Mutations in a minibinder against an Archangiaceae tetratricopeptide repeat protein

The starting design was a helical minibinder of 67 residues that lay across the helices and an adjoining loop of its target, a tetratricopeptide repeat protein from Archangiaceae. All structures and binding effects described here were computed, and none is an experimental finding.

Target sequence: MHMTPEELRSRLQAAKQLQAGSARRIQAHRELAEQCPACVPNLLSLSRSLLLDRQDTGAQERFDEGEQALRLAVESSGEDASALVELAHFLDVVRDSPEEAEPLFAEAAQRASKLLEEAWAGWIGVLSQQEKFDAALELSSRAQRVFPDSELIAEATALVRQSAAREE

Starting binder: RLRARFASFLRFLERLGLLRLTPEQREFLERLAGEEVAAARAAFIREHGVSLQSAARRIESILREAA

Modelled complex:
Amino acid sequence: MHMTPEELRSRLQAAKQLQAGSARRIQAHRELAEQCPACVPNLLSLSRSLLLDRQDTGAQERFDEGEQALRLAVESSGEDASALVELAHFLDVVRDSPEEAEPLFAEAAQRASKLLEEAWAGWIGVLSQQEKFDAALELSSRAQRVFPDSELIAEATALVRQSAAREE
Amino acid sequence: RLRARFASFLRFLERLGLLRLTPEQREFLERLAGEEVAAARAAFIREHGVSLQSAARRIESILREAA
């Protein structure tokens, strides 16, 4: 069964209008997961609602289902940082396993840092292309404080300075 | 290590919106004797049938008794 991007967005938004942790919301997320098993935002929302359910009866089963959803979210996203963070928190607290959580947090931090470095370098670059050289250098200064050894940021900054010098 | 694990548990509950702690309440809970911390976690972990909402209610009860 194939779901259009518009249908997926609409059904996910409708589920999110229901009270988090309610049986209706959990069921809406489950039904959507059956039709679109790799929808990472839905899987993360499903896991959160399963954790928020107020009933003691069935709590263990809901924790198991939540873990399964989180693991699928990590797999389906190619180990996206946000999915890794959610699974790491679950393992740390619900499974009382900081040992399993540690490598997941570490990988999430590495991926998030790489993404930020790339985003800043690209941002510096497009500011320079628009001849917004002061803004590009200001951003470069901030980016280099966080990533002092980044070749990507250093290269973007050098190009800004070359371009700015030519325009003088 | 038990205090660090309890702090992580409190943060997790706050992250889910199941608790809302003032800085004073958090400091109080983090200074609790280990046996009270162990009791709160043991009920959750031992039974596996206890919801996170029930765990949050136990913590709220501890705060009420301290008030």
């Amino acid at each position: 069964m194939h779901m259009t991007p518009e249908e997926l967005r609409s059904r996910l938004q409708a589920a999110k209008q229901l009270q988090a942790g309610s049986a209706r919301r959990i069921q809406a997320h489950r039904e959507l997961a059956e039709q679109c098993p790799a929808c990472v935002p839905n899987l993360l929302s499903l896991s959160r609602s399963l954790l928020l359910d107020r009933q003691d009866t069935g709590a263990q089963e809901r924790f198991d289902e939540g873990e399964q959803a989180l693991r699928l979210a990590v797999e389906s996203s190619g180990e996206d940082a946000s999915a890794l963070v959610e699974l790491a928190h679950f393992l740390d607290v619900v499974r009382d396993s900081p040992e399993e959580a540690e490598p997941l947090f570490a990988e999430a931090a590495q991926r998030a840092s790489k993404l930020l470095e790339e985003a800043w370098a690209g941002w510096i670059g497009v500011l320079s292309q628009q001849e917004k050289f002061d803004a590009a250098l200001e951003l470069s200064s901030r980016a280099q404080r966080v990533f002092p050894d980044s070749e990507l940021i250093a290269e973007a900054t050098a190009l800004v300075r070359q371009s700015a010098a030519r325009e003088e | 290590r038990l205090r660090a694990r309890f702090a992580s548990f409190l943060r997790f509950l706050e992250r889910l919106g199941l608790l809302r702690l003032t800085p004073e309440q958090r400091e109080f809970l983090e200074r609790l004797a280990g046996e009270e911390v162990a009791a709160a976690r043991a009920a959750f972990i031992r039974e596996h049938g206890v919801s996170l909402q029930s765990a949050a209610r136990r913590i709220e009860s501890i705060l009420r008794e301290a008030a």

On the binder's first helix, Phe12 rested against target His89, Val93 and Val94, while Arg5 and Arg15 formed salt bridges with target Asp96 and Glu86. Binder Phe44 met target Phe63 and Val94, and binder Ser51 hydrogen-bonded to target Arg54 and Asp56. Each variant was made from the best design so far, the incumbent. Residues below are the binder's unless marked as the target's.

With arginine 5 to lysine, phenylalanine 9 to asparagine, histidine 48 to tryptophan and glutamine 53 to leucine, predicted binding came out weaker than for the incumbent. Lys5 kept a salt bridge to target Asp96, but Asn9 only grazed target Val93, and Trp48 gave up the backbone hydrogen bond to target Gln60. Ser51 also lost its backbone-mediated bonds, so the cost was probably shared.

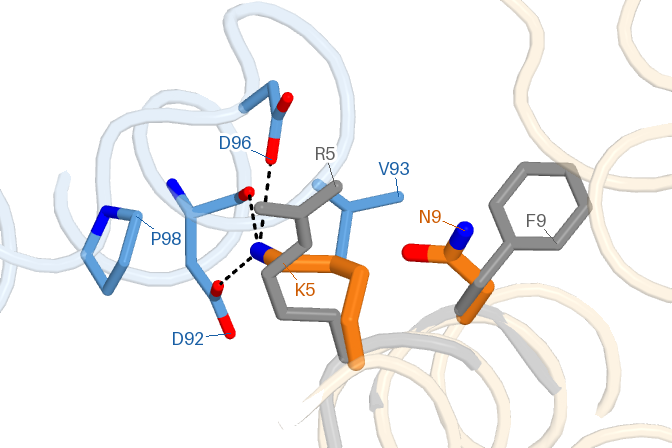
Arginine 5 to lysine and phenylalanine 9 to asparagine near target Asp92, Val93 and Asp96, with old side chains gray, new ones orange and target residues blue. Throughout, dashed lines are the polar contacts of just the one model drawn; some don't hold up in repeat predictions, and the text doesn't count them.

Carrying phenylalanine 9 to leucine, phenylalanine 12 to leucine, serine 51 to glutamine and glutamine 53 to aspartate, the modelled complex appeared far less stable. The binder could not be placed reliably. Removing aromatic cover from target Val93 along with the serine's hydroxyl may have loosened both ends of the interface.

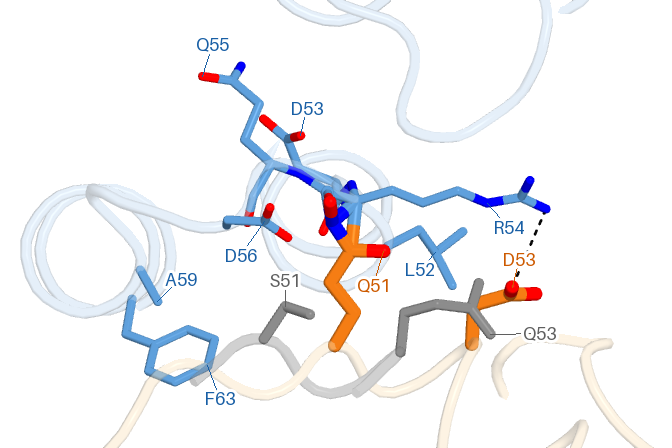
Serine 51 to glutamine and glutamine 53 to aspartate beside target Arg54 and Asp56.

With phenylalanine 12 to glutamine, arginine 41 to isoleucine, serine 51 to alanine and leucine 52 to phenylalanine in place, expected binding was much weaker. No dependable arrangement emerged. Glutamine is a polar substitute for a ring lying against valines, and alanine has no hydroxyl to offer target Asp56.

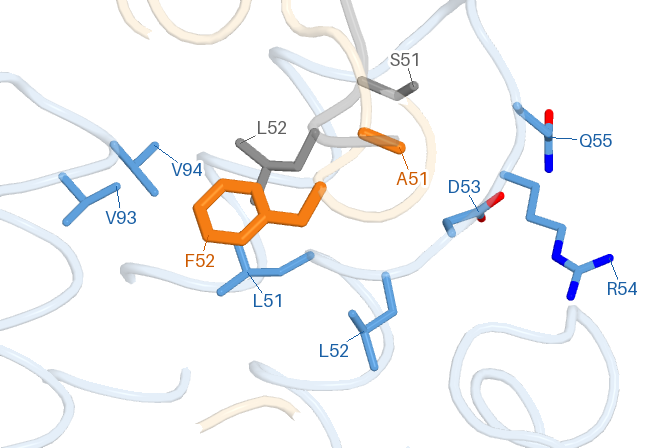
Serine 51 to alanine and leucine 52 to phenylalanine near target Leu51 and Arg54.

For arginine 5 to glutamate, arginine 15 to glutamine, leucine 18 to tyrosine and leucine 52 to phenylalanine, predicted affinity fell sharply. The binder's position was uncertain. The arginines had paired with target Asp96 and Glu86, so lost charge complementarity was one plausible cause.

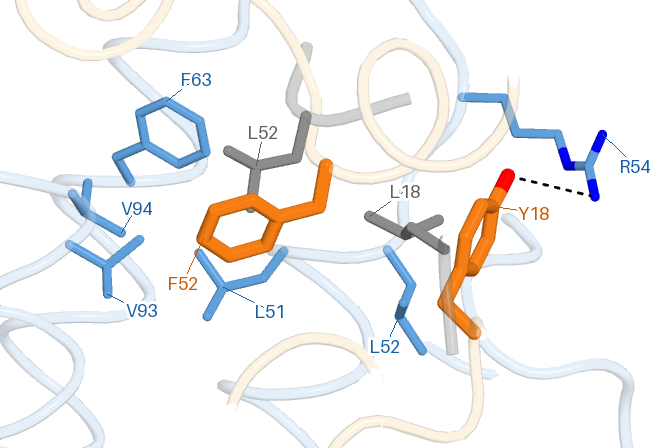
Leucine 52 to phenylalanine and leucine 18 to tyrosine near target Leu51, Leu52 and Phe63.

With phenylalanine 12 to isoleucine and leucine 52 to tyrosine, computed binding came out far weaker, without a trustworthy placement. Isoleucine is hydrophobic but lacks a flat face for target His89, and tyrosine may have been too bulky where leucine had met target Leu51 and Phe63.

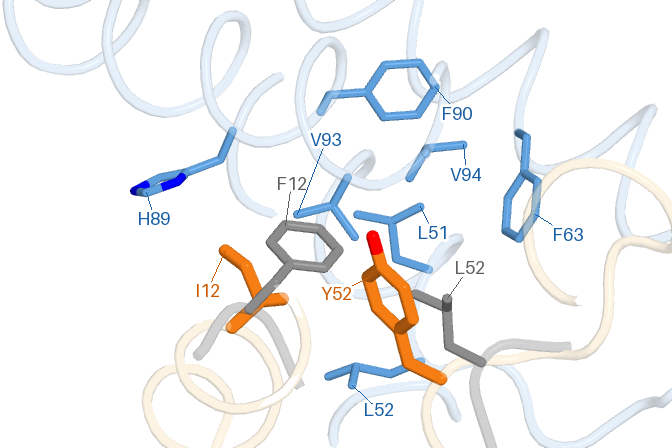
Phenylalanine 12 to isoleucine and leucine 52 to tyrosine near target Leu51, Phe63 and His89.

Carrying leucine 16 to tryptophan, histidine 48 to tryptophan, serine 51 to lysine and leucine 52 to aspartate, the predicted complex appeared much less stable. Its geometry was unresolved. Aspartate brought charge to a hydrophobic contact and lysine replaced the compact hydrogen-bonding serine, either of which could have hurt.

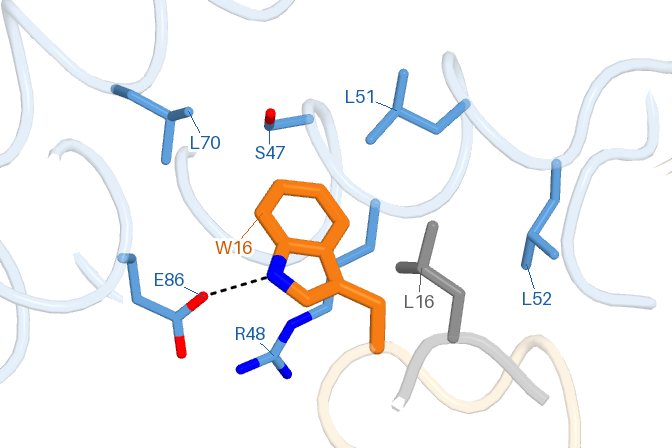
Leucine 16 to tryptophan beside target Arg48, Leu51 and Leu52.

With phenylalanine 12 to tyrosine, arginine 41 to glutamate, phenylalanine 44 to tryptophan and leucine 52 to alanine in place, predicted binding was about the same, and the incumbent stayed. Tyr12 preserved the old ring's contacts and added target Leu51, which Trp44 also reached. Keeping aromatic rings may have compensated for the lost Arg41 salt bridge and the scant contact made by Ala52.

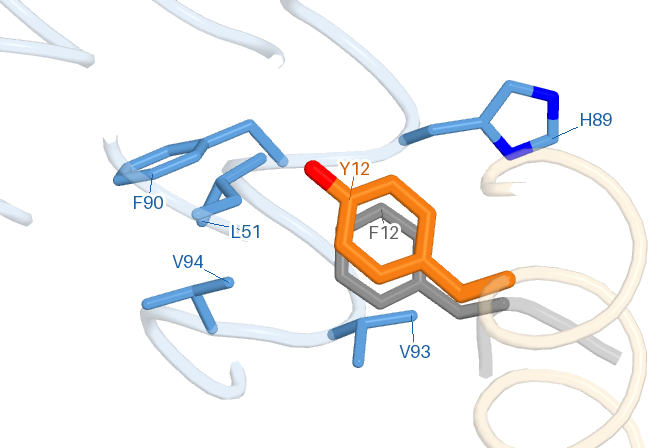
Phenylalanine 12 to tyrosine beside target Leu51, His89, Val93 and Val94.

For arginine 41 to histidine, isoleucine 45 to serine, valine 50 to isoleucine and glutamine 53 to proline, predicted affinity improved, and this variant became the incumbent. His41 and Ser45 let go of target Asp96, but Ile50 settled against target Asp56. Pro53 touched target Leu52 and Asp53 as well as Arg54. Proline often suits the start of a helix and may have stiffened this one, though its effect was not isolated.

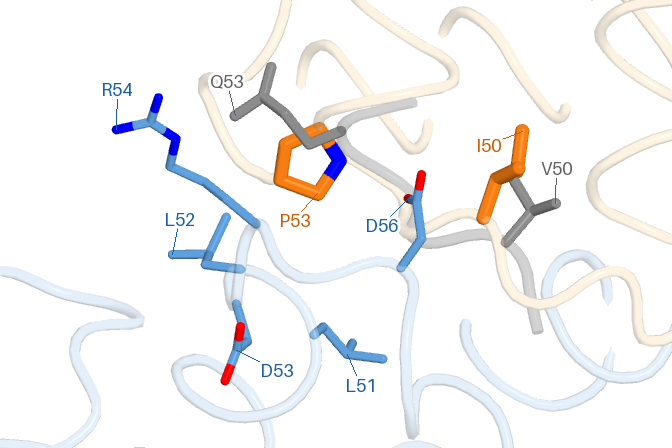
Glutamine 53 to proline and valine 50 to isoleucine along target Leu52, Asp53, Arg54 and Asp56.

With phenylalanine 44 to serine and serine 51 to glutamine, modelled binding came out far weaker than for the new incumbent. Neither replacement held on to the target. The ring's contact with target Phe63 and Val94 disappeared, as did the hydrogen bonds to target Arg54 and Asp56. New contacts along the first helix evidently did not compensate.

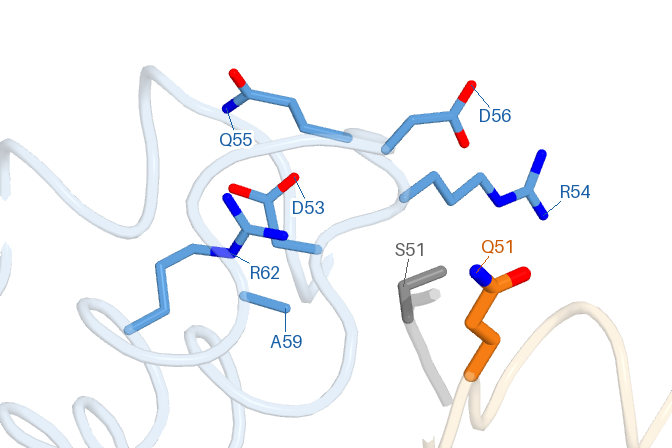
Serine 51 to glutamine beside target Arg54 and Asp56.

Carrying leucine 16 to tyrosine, histidine 48 to glycine and arginine 57 to glutamate, the computed complex appeared more stable, and the variant took over as incumbent. Tyr16 covered target Leu52 in addition to Arg48 and Leu51. Glu57 removed a positive charge near target Arg54, and His41 gained a hydrogen bond to the backbone of target Val93. Broader packing and less repulsion probably both helped.

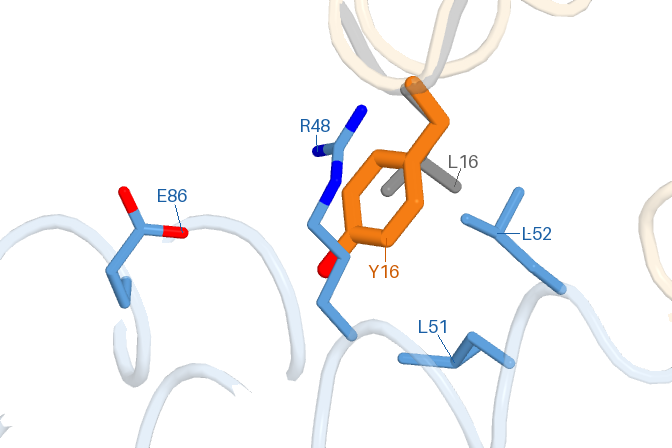
Leucine 16 to tyrosine beside target Arg48, Leu51 and Leu52.

With histidine 41 to glutamine, serine 45 to alanine and serine 54 to threonine in place, expected binding was weaker. Thr54 still hydrogen-bonded to target Asp56, and the Ala45 backbone bonded to target Gln60. Gln41, however, only brushed target Val93 and Asp96, where histidine had made firm contacts, and this seemed the likeliest cost.

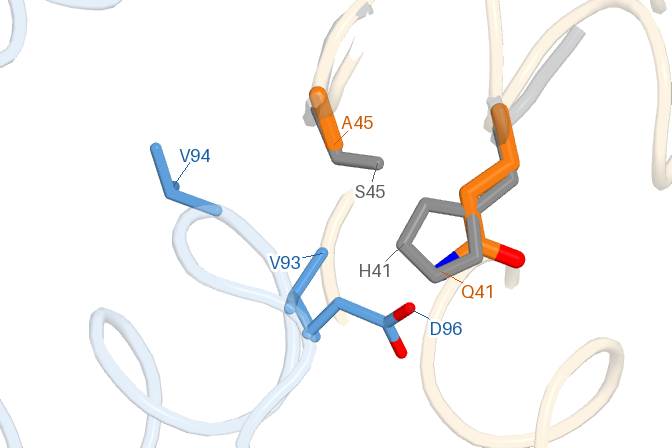
Serine 45 to alanine and histidine 41 to glutamine near target Val93, Val94 and Asp96.

For phenylalanine 9 to tyrosine, leucine 18 to threonine, arginine 46 to alanine and serine 54 to glutamate, predicted affinity dropped steeply. Tyr9 made fuller contact with target Val93, but Thr18 hardly reached target Leu52. Glu54 replaced a hydrogen bond to target Asp56 with a like charge, probably unsettling nearby Ile50 and Ser51, which both lost contacts.

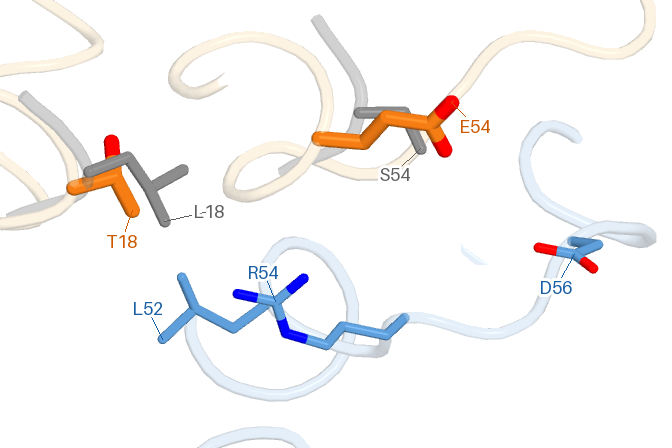
Serine 54 to glutamate and leucine 18 to threonine near target Leu52, Arg54 and Asp56.

With serine 8 to alanine and serine 54 to threonine, predicted binding came out about equal, and the incumbent was kept. Threonine's hydroxyl preserved the bond to target Asp56, and Glu57 paired with target Arg54. Ala8 lost the hydrogen bond to target Asp92, which apparently mattered little.

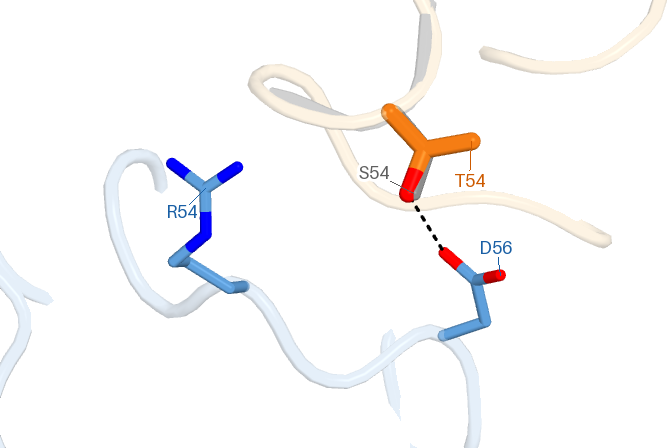
Serine 54 to threonine beside target Arg54 and Asp56.

Carrying glycine 17 to glutamate and leucine 18 to serine, the modelled complex appeared far less stable and had no reliable orientation. Serine offered little to replace the leucine lying against target Leu52. Losing glycine may also have strained the loop after the first helix.

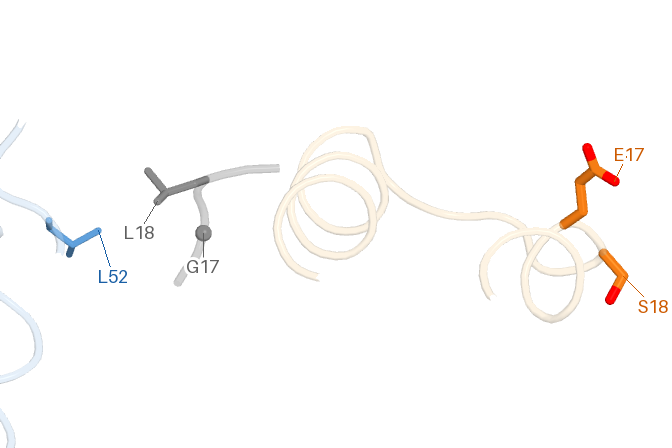
Leucine 18 to serine and glycine 17 to glutamate near target Leu52, with the variant superimposed on the earlier design's pose.

With arginine 5 to serine and phenylalanine 12 to histidine in place, computed binding was much weaker. Ser5 lost the salt bridges to target Asp92 and Asp96. His12 hydrogen-bonded to target His89 but no longer reached target Val94, suggesting that a smaller, polar ring covered this patch poorly.

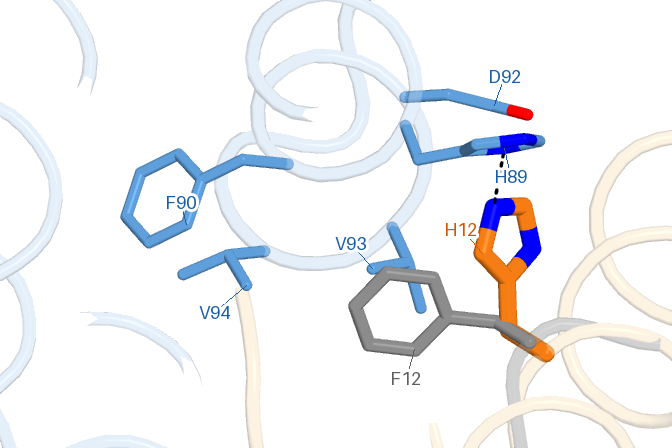
Phenylalanine 12 to histidine among target His89, Asp92, Val93 and Val94.

For phenylalanine 44 to methionine and leucine 52 to tyrosine, predicted affinity was greatly diminished. Met44 withdrew from target Phe63, Val93 and Val94, while Tyr52 reached into part of that patch. His41 lost its hold as well, so the tyrosine was apparently no substitute for a ring anchoring the second helix.

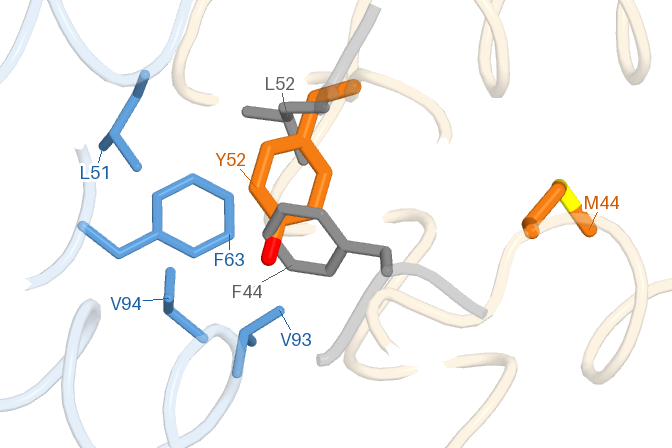
Leucine 52 to tyrosine and phenylalanine 44 to methionine near target Leu51, Phe63 and Val94.

With phenylalanine 6 to alanine and alanine 40 to valine, predicted binding came out stronger, making this variant the incumbent. Neither position had lasting contact with the target before or after. Glu57 gained a salt bridge to target Arg54 and Ser8 lost its bond to target Asp92, but the same exchange had earlier accompanied no gain. The contacts therefore left the improvement unexplained.

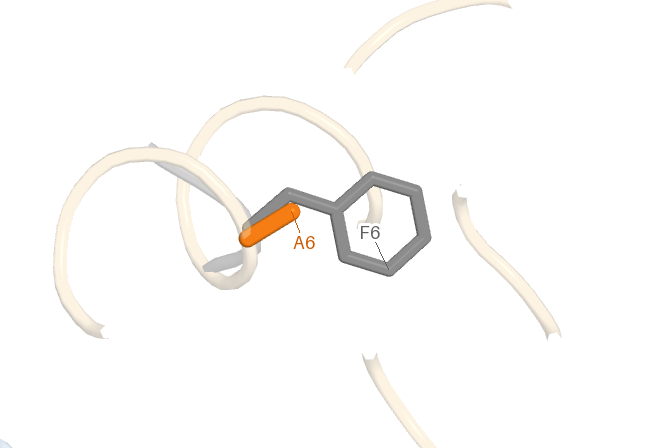
Phenylalanine 6 to alanine, with no target residue near enough to be drawn.

That variant was the best overall, with a confidently modelled interface and far stronger predicted binding than the start. It carried Ala6, Tyr16, Val40, His41, Ser45, Gly48, Ile50, Pro53 and Glu57.

Final binder: RLRARAASFLRFLERYGLLRLTPEQREFLERLAGEEVAAVHAAFSREGGISLPSAAERIESILREAA

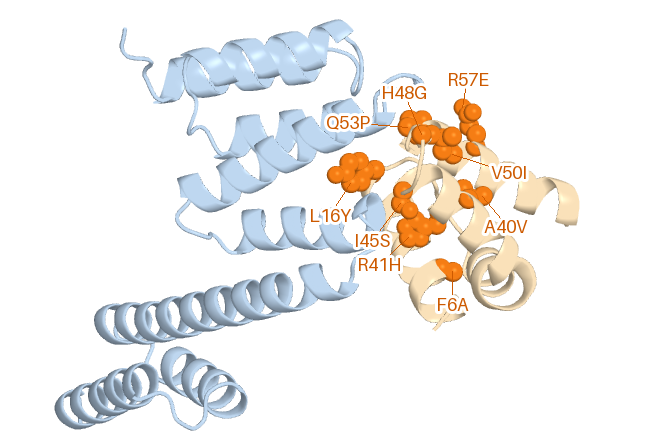
The final complex, with the target pale blue, the binder pale orange and side chains that differ from the start shown as orange spheres.

Although mutations were always tested in groups, the predictions favored a consistent pattern. Large aromatic side chains at binder positions 12 and 44 covered the surface formed by target Leu51, Phe63, His89, Val93 and Val94. Tyr16 and Leu18 extended that cover to target Leu52, and His41 met target Val93 and Asp96. The target's loop around Arg54 and Asp56 suited serine at binder position 51 and a small hydroxyl side chain at 54, with Ile50 and Pro53 alongside. Favored charges were complementary, with Arg5 facing target Asp92 and Asp96, Arg15 facing target Glu86, and Glu57 facing target Arg54.

The predictions disfavored variants with aliphatic or small polar residues at binder positions 12 and 44, an aromatic or acidic residue at 52, or an acid at 5 or 54 facing the target's aspartates. Every variant that replaced Leu18 or Ser51 was also predicted to bind far more weakly.